# Side-chain preferences of a nanobody against an archaeal HypC-family chaperone

A tryptophan lies at the centre of this binding site, on a helical face that adjoins the target's N-terminal strand. The target is an archaeal hydrogenase formation chaperone of the HypC/HybG/HupF family, and the binder is a nanobody. All structures and outcomes described here are model predictions, not experimental results.

Target sequence: MCVAYPGKVIEINGEFAKVDFGGTVKDNVLISLVNAKVGDYVLVHAGYAIQIVDEEEARKTIELWEEMTKELDEEQKRRDLYEAIGGKGE

Starting nanobody: EVQLVESGGRLVRTGGSLRLSCAASGRTSSISYVGWFRQAPGKEREVVAAIKWSRGGTWHADFVKGRFTISRDNAKNTVYLQMNSLKPEDTAVYYCAALAKDDDGVPQLYWGQGTQVTVSS

Computed backbone of the complex, before any changes:
């Protein structure tokens, strides 16, 4: 089942918004299908905000994935740096 | 675009072992991370372990440290959760989930249907 990852509306200009997905910002999201305001969490599909989601549920989803992905990304960065400075010794 | 199918959940005794499988299909090249989650009745869903799809870096929650191991078989697009030294408190529905990005970089989250693990005294 596909469930869009929640994004936070950070700016609105007319019928369009900027939506932040935690490091990726999607410009020109059409919000005319929902009554979203700055600070709301929305699901975005095909350039449209299709649903405003409960803030607590959105934060839970983001927090579950963000902490885990941060840890994984930090480990990858350390490994990449080690290889770049010749740590492999091949 | 990504489909996930869990398997392997069953009844086991305390101290036993079990391996869960999560088979991914569809646009699997778009996957960035796969995680195992669990939810016991009346409790909130919690993350158990995760793996970075492309490089295989792994992470495990403290409450399963030393007992559970996440791994991936790249040839089969399958992620595993090896569960050892099982306890009654590990009883839950276990879900795999994938975080992927579409062509615009927008995150997409895919969940499996879950597999029940029951650990008896």

Residues are numbered sequentially along each chain, without an antibody numbering scheme. The tryptophan is target W65, and in the starting design binder F37, A97, L99 and L109 gather around it. CDR1 and CDR2 lie along the helical face, while CDR3 reaches the target's strands and loops. Each variant is made from the best design so far, initially the starting nanobody, and compared with it.

## 1. Q108G

Q108G removes a CDR3 side chain that only grazes target C2, V3, A4 and V44. In simulations of the complex, this variant is predicted to bind less favorably than the starting design. No reliable binding pose emerges. Glycine may make the backbone too flexible just where its neighbor, binder L109, pairs with the target strand.

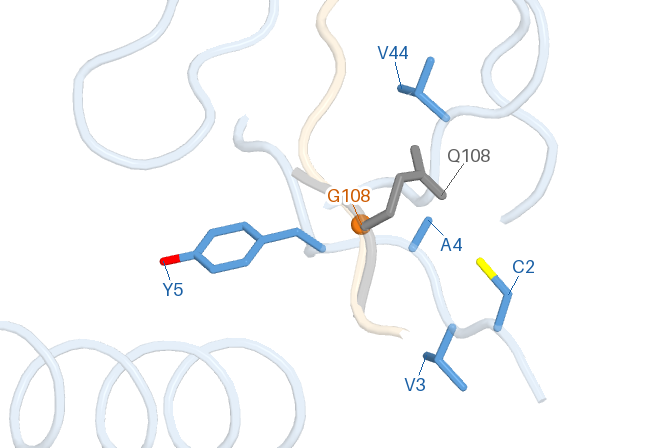
Q108G beside target C2, V3, A4, Y5 and V44, with the old side chain in gray, the new residue in orange and the target's residues in blue. These views use one predicted model apiece and draw its polar contacts as dashes; the text goes by what most predictions agree on, which may be fewer bonds.

## 2. P107I

P107I replaces the CDR3 proline that rests against the aromatic rings of target Y5 and F21. Engineered into the starting design, it loosens predicted binding. The complex is too uncertain for contacts to be assigned. Isoleucine is also nonpolar, so the loss probably concerns proline's shape or its restraint of the backbone.

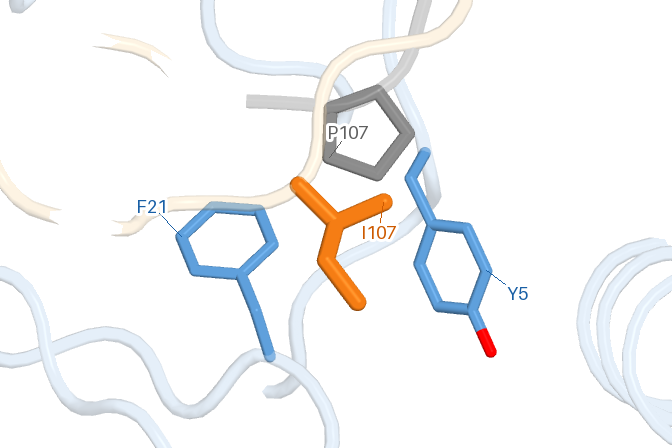
P107I with target Y5 and F21.

## 3. Y33R

Y33R alters a CDR1 tyrosine that lies against target T69 and L72 and hydrogen-bonds to D73. Compared with the best design so far, it is predicted to reduce affinity. Arginine could in principle pair with target D73, but the model finds no convincing pose. A flexible, charged chain is likely a poor substitute for a ring lying on the helix.

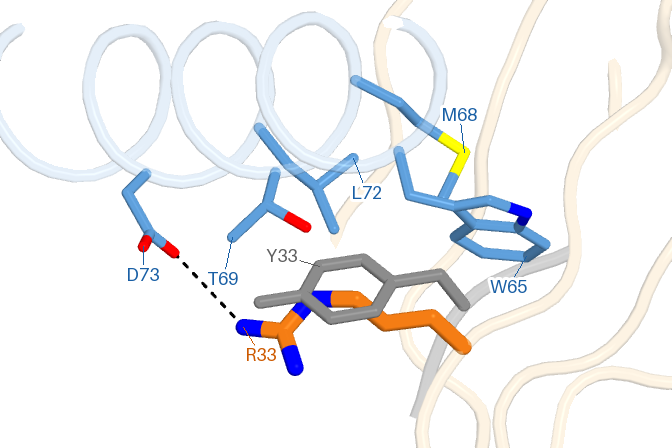
Y33R with target W65, M68, T69, L72 and D73.

## 4. G35M

G35M adds a long side chain at a CDR1 position that just brushes target W65. With this substitution, the computed affinity falls. The binder has no well-defined placement, possibly because methionine takes up room that the target helix needs.

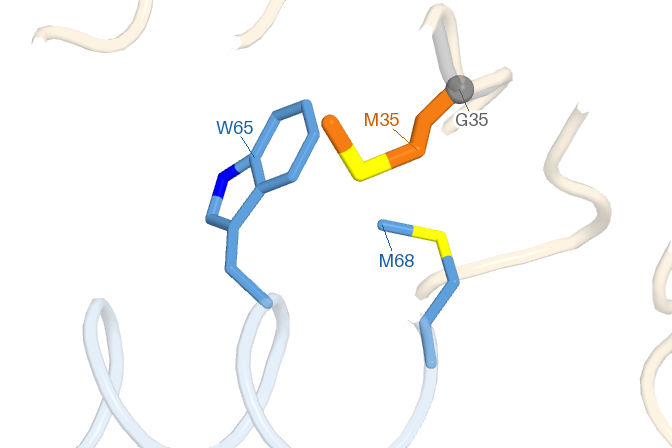
G35M laid onto the earlier design's pose, near target W65 and M68.

## 5. A50F

A50F enlarges the CDR2 alanine that sits against target M68. The modelled variant is expected to bind less favorably than the best design so far. Its pose is unresolved, but a plausible reading is that a methyl group leaves space for the target methionine and a phenyl ring does not.

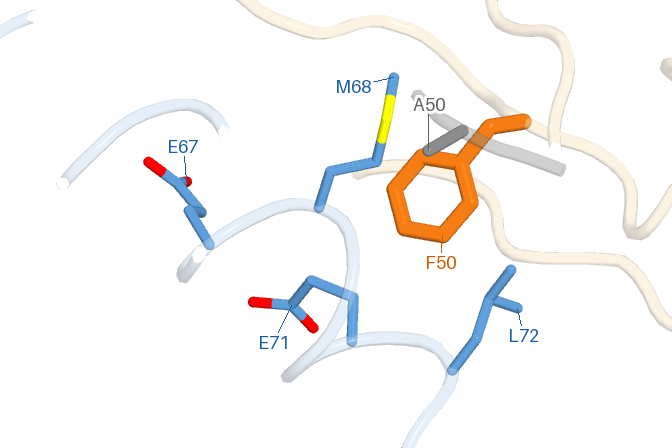
A50F with target E67, M68, E71 and L72.

## 6. R55H

R55H replaces a CDR2 arginine that leans on target Q76 and forms a salt bridge with D80. Introduced into the nanobody, it preserves predicted binding and is not carried forward. Histidine keeps the Q76 contact without the salt bridge, and binder Q108 gains a hydrogen bond to the backbone of target V44. The ion pair may be worth little, as is common for charges near solvent.

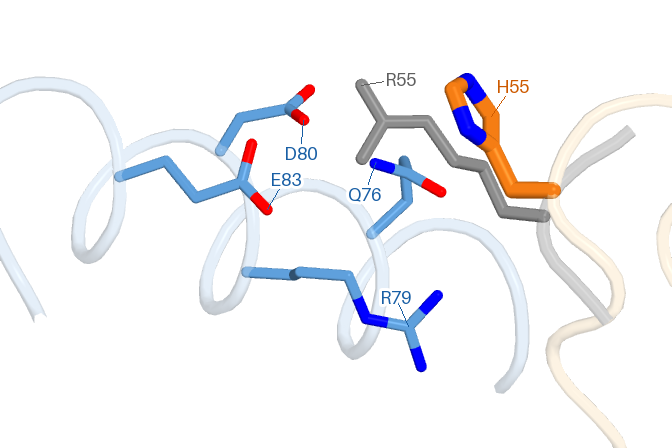
R55H with target Q76, R79, D80 and E83.

## 7. A50M

A50M puts a flexible chain in place of the alanine touching target M68. It is predicted to reduce affinity relative to the starting design. As with phenylalanine, no dependable pose results. That both a rigid and a pliable side chain fare worse suggests a limit on size.

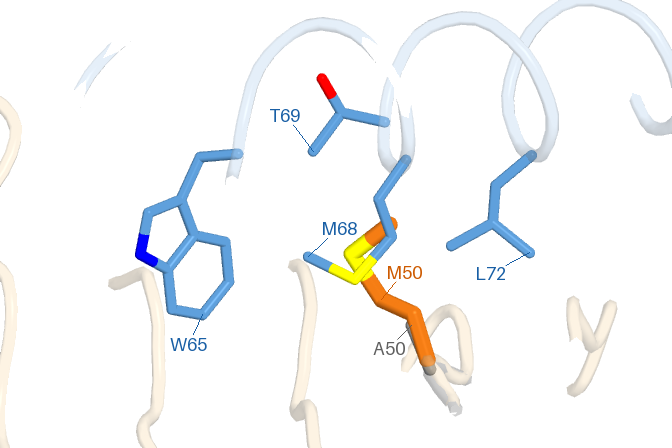
A50M laid onto the earlier design's pose, among target W65, M68, T69 and L72.

## 8. L99V

L99V shortens the CDR3 leucine that spans target Y5 and W65. With valine here, the expected affinity drops. The model cannot place this binder with confidence. Valine may be too short to reach both aromatic rings.

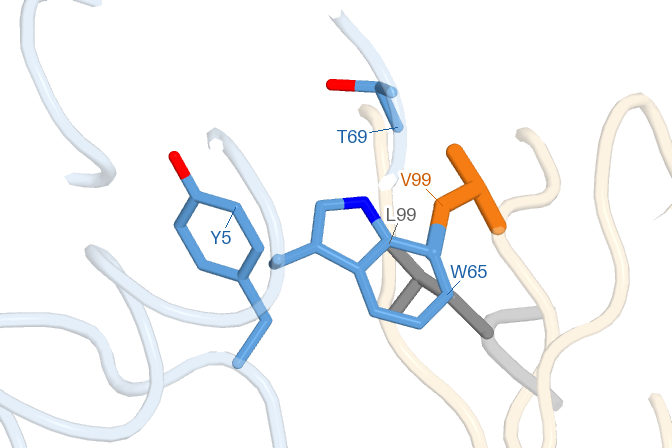
L99V with target Y5, W65 and T69.

## 9. P107L

P107L exchanges the proline against target Y5 and F21 for leucine. In simulation, the variant is predicted to bind less favorably than the best design so far. Its contacts remain uncertain. Leucine branches farther from the backbone than isoleucine, so branching position is unlikely to be the difficulty.

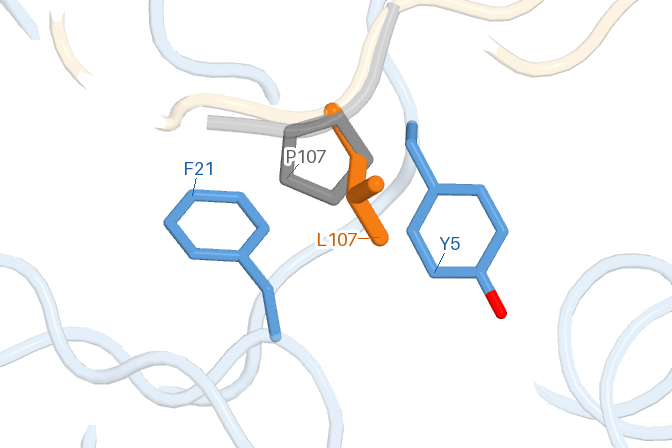
P107L laid onto the earlier design's pose, beside target Y5 and F21.

## 10. Y33H and L99I

Y33H changes the ring that meets target T69, L72 and D73, while L99I reshapes the side chain touching target Y5 and W65. Together they loosen modelled binding. No trustworthy pose is obtained, and the two effects cannot be separated. At least one of these positions appears sensitive even to a conservative change.

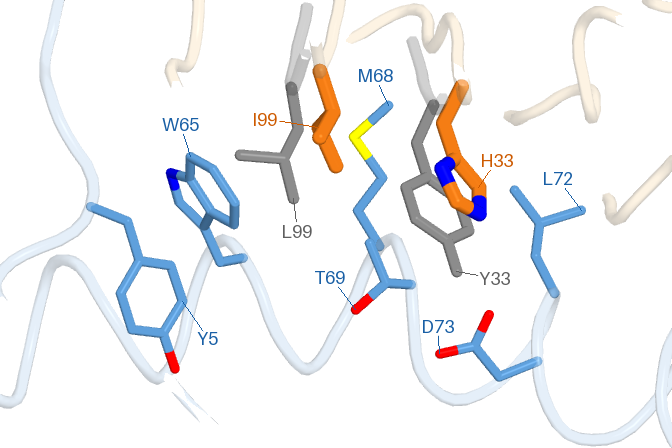
Y33H and L99I with target Y5, W65, M68, T69, L72 and D73.

## 11. R55Q

R55Q neutralizes the arginine that contacts target Q76 and D80. It is predicted to preserve affinity, and the starting design is retained. Glutamine still lies against Q76 but forms no salt bridge, again suggesting that the charge is dispensable.

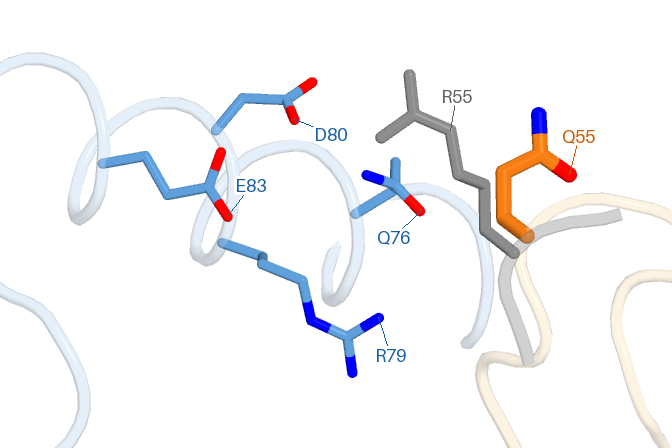
R55Q with target Q76, R79, D80 and E83.

## 12. P107D

P107D places an acidic residue where proline meets target Y5 and F21. With it, the predicted affinity falls. The binding geometry is again undetermined. A charge is probably unwelcome between these rings, although loss of the proline is the simplest explanation common to all three replacements.

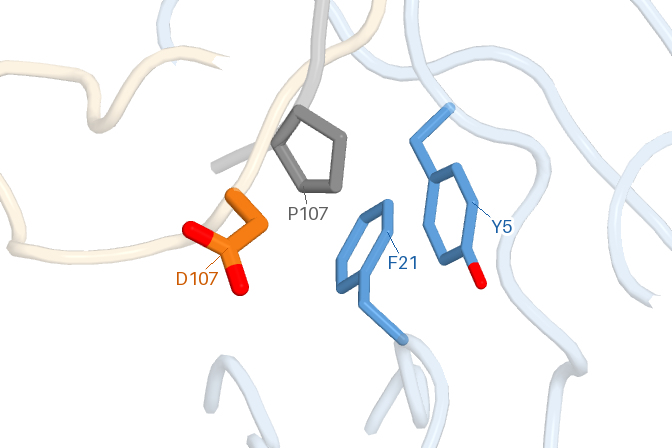
P107D with target Y5 and F21.

## 13. L109V

L109V trims a CDR3 leucine whose side chain contacts target W65 and whose backbone hydrogen-bonds to that of target V3. In simulations, this variant is predicted to bind far more favorably than the starting design, and it becomes the best design so far.

Valine touches both target Y5 and W65, although the backbone bond to V3 is lost. Elsewhere, binder K52 meets target Q76, and the backbone of binder G56 bonds to target R79. Binder W111 trades its backbone bond with target M1 for packing, and binder Y110 leaves target C2. Leucine may fit this space awkwardly, with valine letting the interface settle, but these mixed changes do not fully explain so large a gain.

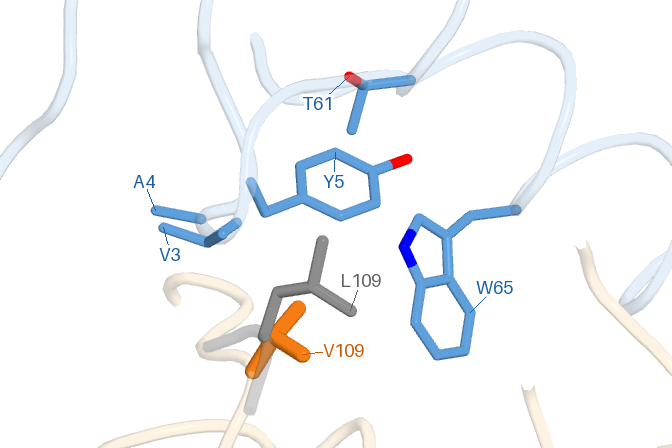
L109V with target V3, A4, Y5, T61 and W65.

## 14. V109Q

V109Q puts a longer, polar side chain in place of the valine against target Y5 and W65. Built into the best design so far, it tightens predicted binding and is carried forward.

Glutamine keeps both aromatic contacts, packs against target V3 and restores the backbone pairing with it. It also hydrogen-bonds to target W65 and to the backbone of A4. Binder F37 and W59 gain contacts with target M68 and E67, respectively. On the other side of the balance, binder D104 loses its salt bridge with target K26, binder W111 loses its packing on target M1, and target R79 loses its bond to binder G56 while lying near the like charge of binder R55. The amide probably outweighs these costs by satisfying polar groups that neither leucine's nor valine's side chain can.

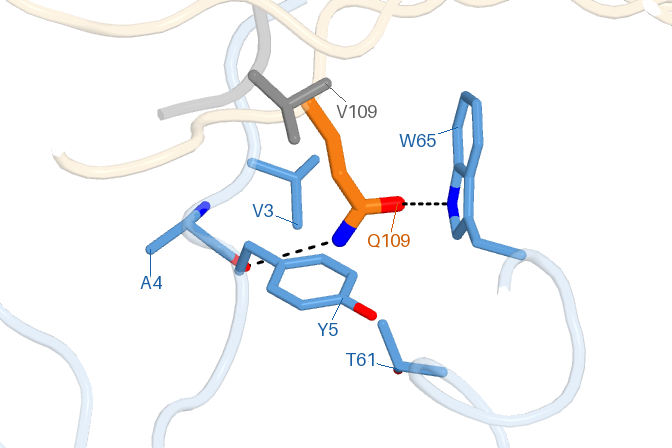
V109Q with target V3, A4, Y5, T61 and W65.

## 15. G57A and Q109V

G57A adds a methyl group to a CDR2 glycine at the fringe of target L72 and R79, and Q109V removes the glutamine engaging target V3, A4, Y5 and W65. With both, the computed affinity stays about where it was, and neither is kept.

Valine retains only the Y5 and W65 contacts. Binder A57 meets target E75 and Q76, with a backbone hydrogen bond to the latter. Gains in CDR2 might offset the lost glutamine bonds, but no variant tests the alanine alone.

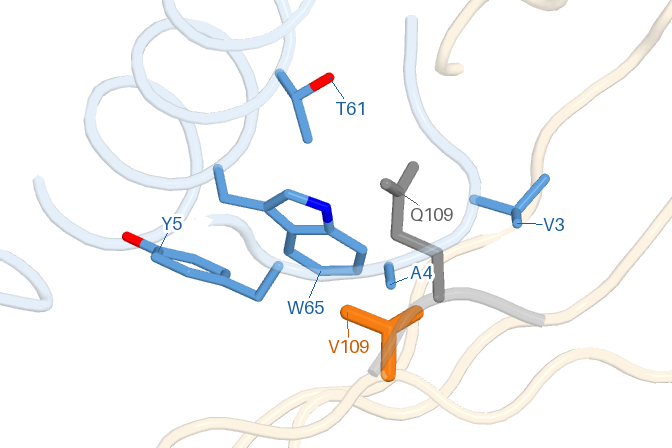
Q109V with target V3, A4, Y5, T61 and W65.

## 16. D104R and Q108F

D104R reverses the charge of a CDR3 residue whose backbone bonds to target K26, and Q108F replaces the glutamine skimming target C2 to Y5 and V44. In the modelled complex, the variant is expected to bind less favorably than the best design so far.

Binder R104 keeps the backbone bond and reaches target A46, while F108 lies on target C2 and A4. Binder P107 gains a backbone bond with target Y5, but binder F37 and W111 lose their contacts with target M68 and V3, respectively. A positive charge near target K26 may be the liability, although neither substitution is isolated.

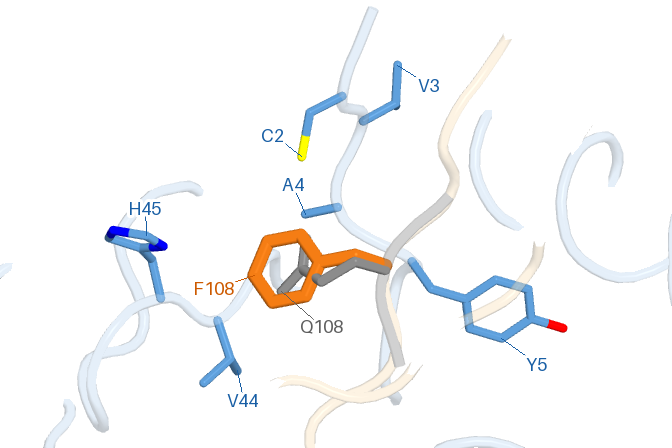
Q108F with target C2, V3, A4, Y5, V44 and H45.

## 17. G57Q

G57Q gives a polar side chain to the glycine that scarcely reaches target L72 and R79. Compared with the best design so far, it is predicted to preserve affinity and is not adopted. Glutamine rests on target E75 and Q76, binder S54 bonds to target Q76, and binder K52 meets target L72. These additions bring no clear benefit, perhaps because they lie toward the edge of the site.

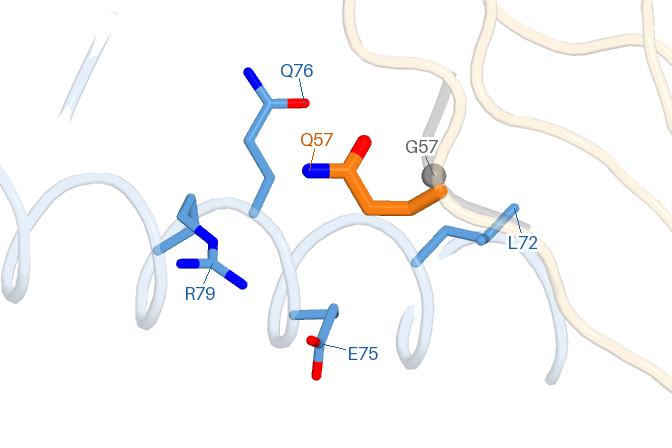
G57Q with target L72, E75, Q76 and R79.

## 18. D104E

D104E lengthens the acidic residue whose backbone bonds to target K26. With it, the modelled affinity is essentially unchanged, so aspartate stays. Glutamate keeps that bond, adds a salt bridge with K26 and touches target A46. The cost of desolvating and ordering a longer chain may cancel what the ion pair offers.

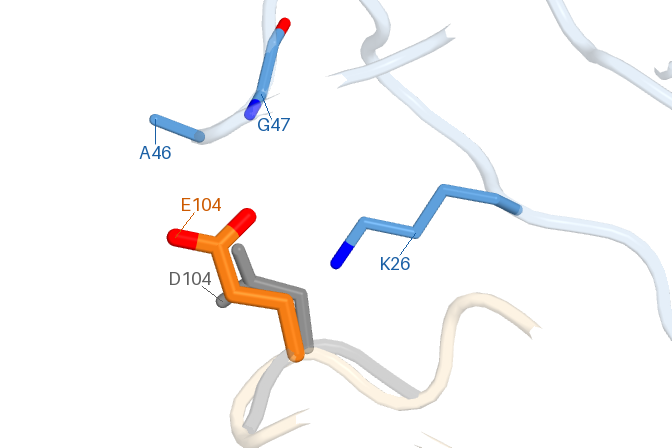
D104E with target K26, A46 and G47.

## 19. R55S and Q108W

R55S shortens the arginine that now touches target Q76, pairs with D80 and E83, and sits near the positive R79. Q108W places an indole where glutamine makes only glancing contact with target C2 to Y5 and V44. In simulations, the variant is predicted to bind more favorably than the best design so far, and both substitutions are kept.

Binder W108 covers target C2, V3, A4 and H45, and S55 hydrogen-bonds to target Q76. Binder K52 gains target L72, while binder F37 and W111 lose target M68 and V3, respectively. The broad ring plausibly fills an underused strand surface, and serine may relieve repulsion from target R79. Because the two arrive together, the gain belongs to the pair.

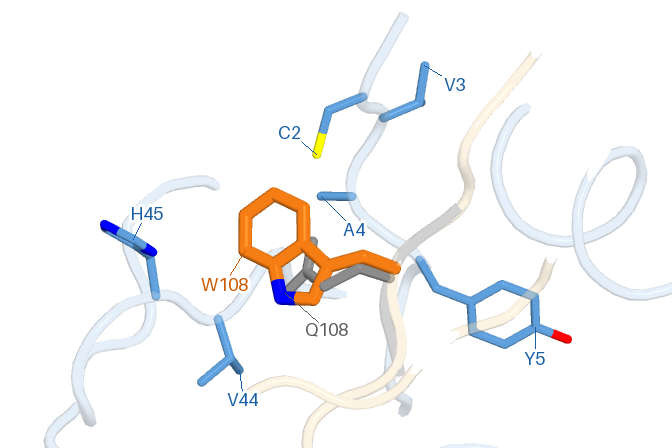
Q108W with target C2, V3, A4, Y5, V44 and H45.

## What the target asks of a binder

The best design overall carries R55S, Q108W and L109Q, and is predicted to bind far more favorably than the start, with a confidently modelled interface.

Final nanobody: EVQLVESGGRLVRTGGSLRLSCAASGRTSSISYVGWFRQAPGKEREVVAAIKWSSGGTWHADFVKGRFTISRDNAKNTVYLQMNSLKPEDTAVYYCAALAKDDDGVPWQYWGQGTQVTVSS

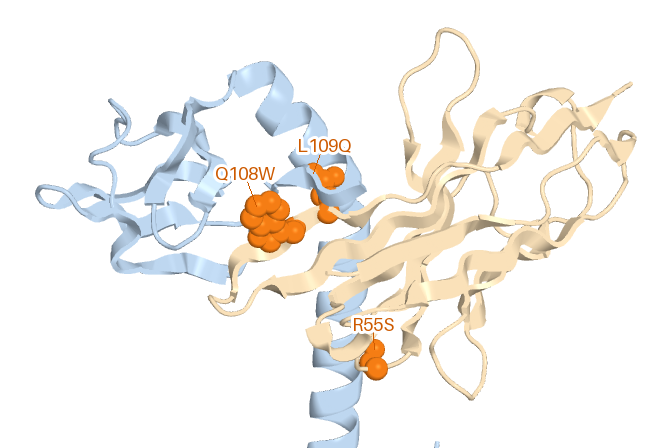
The final complex, with the target in pale blue, the binder in pale orange and the side chains that differ from the start as orange spheres.

The predictions favor a CDR3 that engages the target's N-terminal strand and W65 together. At binder position 109, glutamine does best, combining packing with hydrogen bonds, followed by valine and then leucine. Proline is preferred at 107, against target Y5 and F21, and leucine at 99, against target Y5 and W65. Tryptophan at 108 is favored in combination with serine at 55. Along the helical face, the models prefer tyrosine at binder position 33 and small residues at 35 and 50.

The predictions argue against bulk at 35 or 50, replacement of binder P107, a shorter chain at 99, arginine at 33, glycine at 108, and the pairing of D104R with Q108F. Salt bridges at 55 and 104 and extra contacts at 57 make little computed difference, which suggests that close fit around target Y5 and W65 matters more than added interactions at the rim.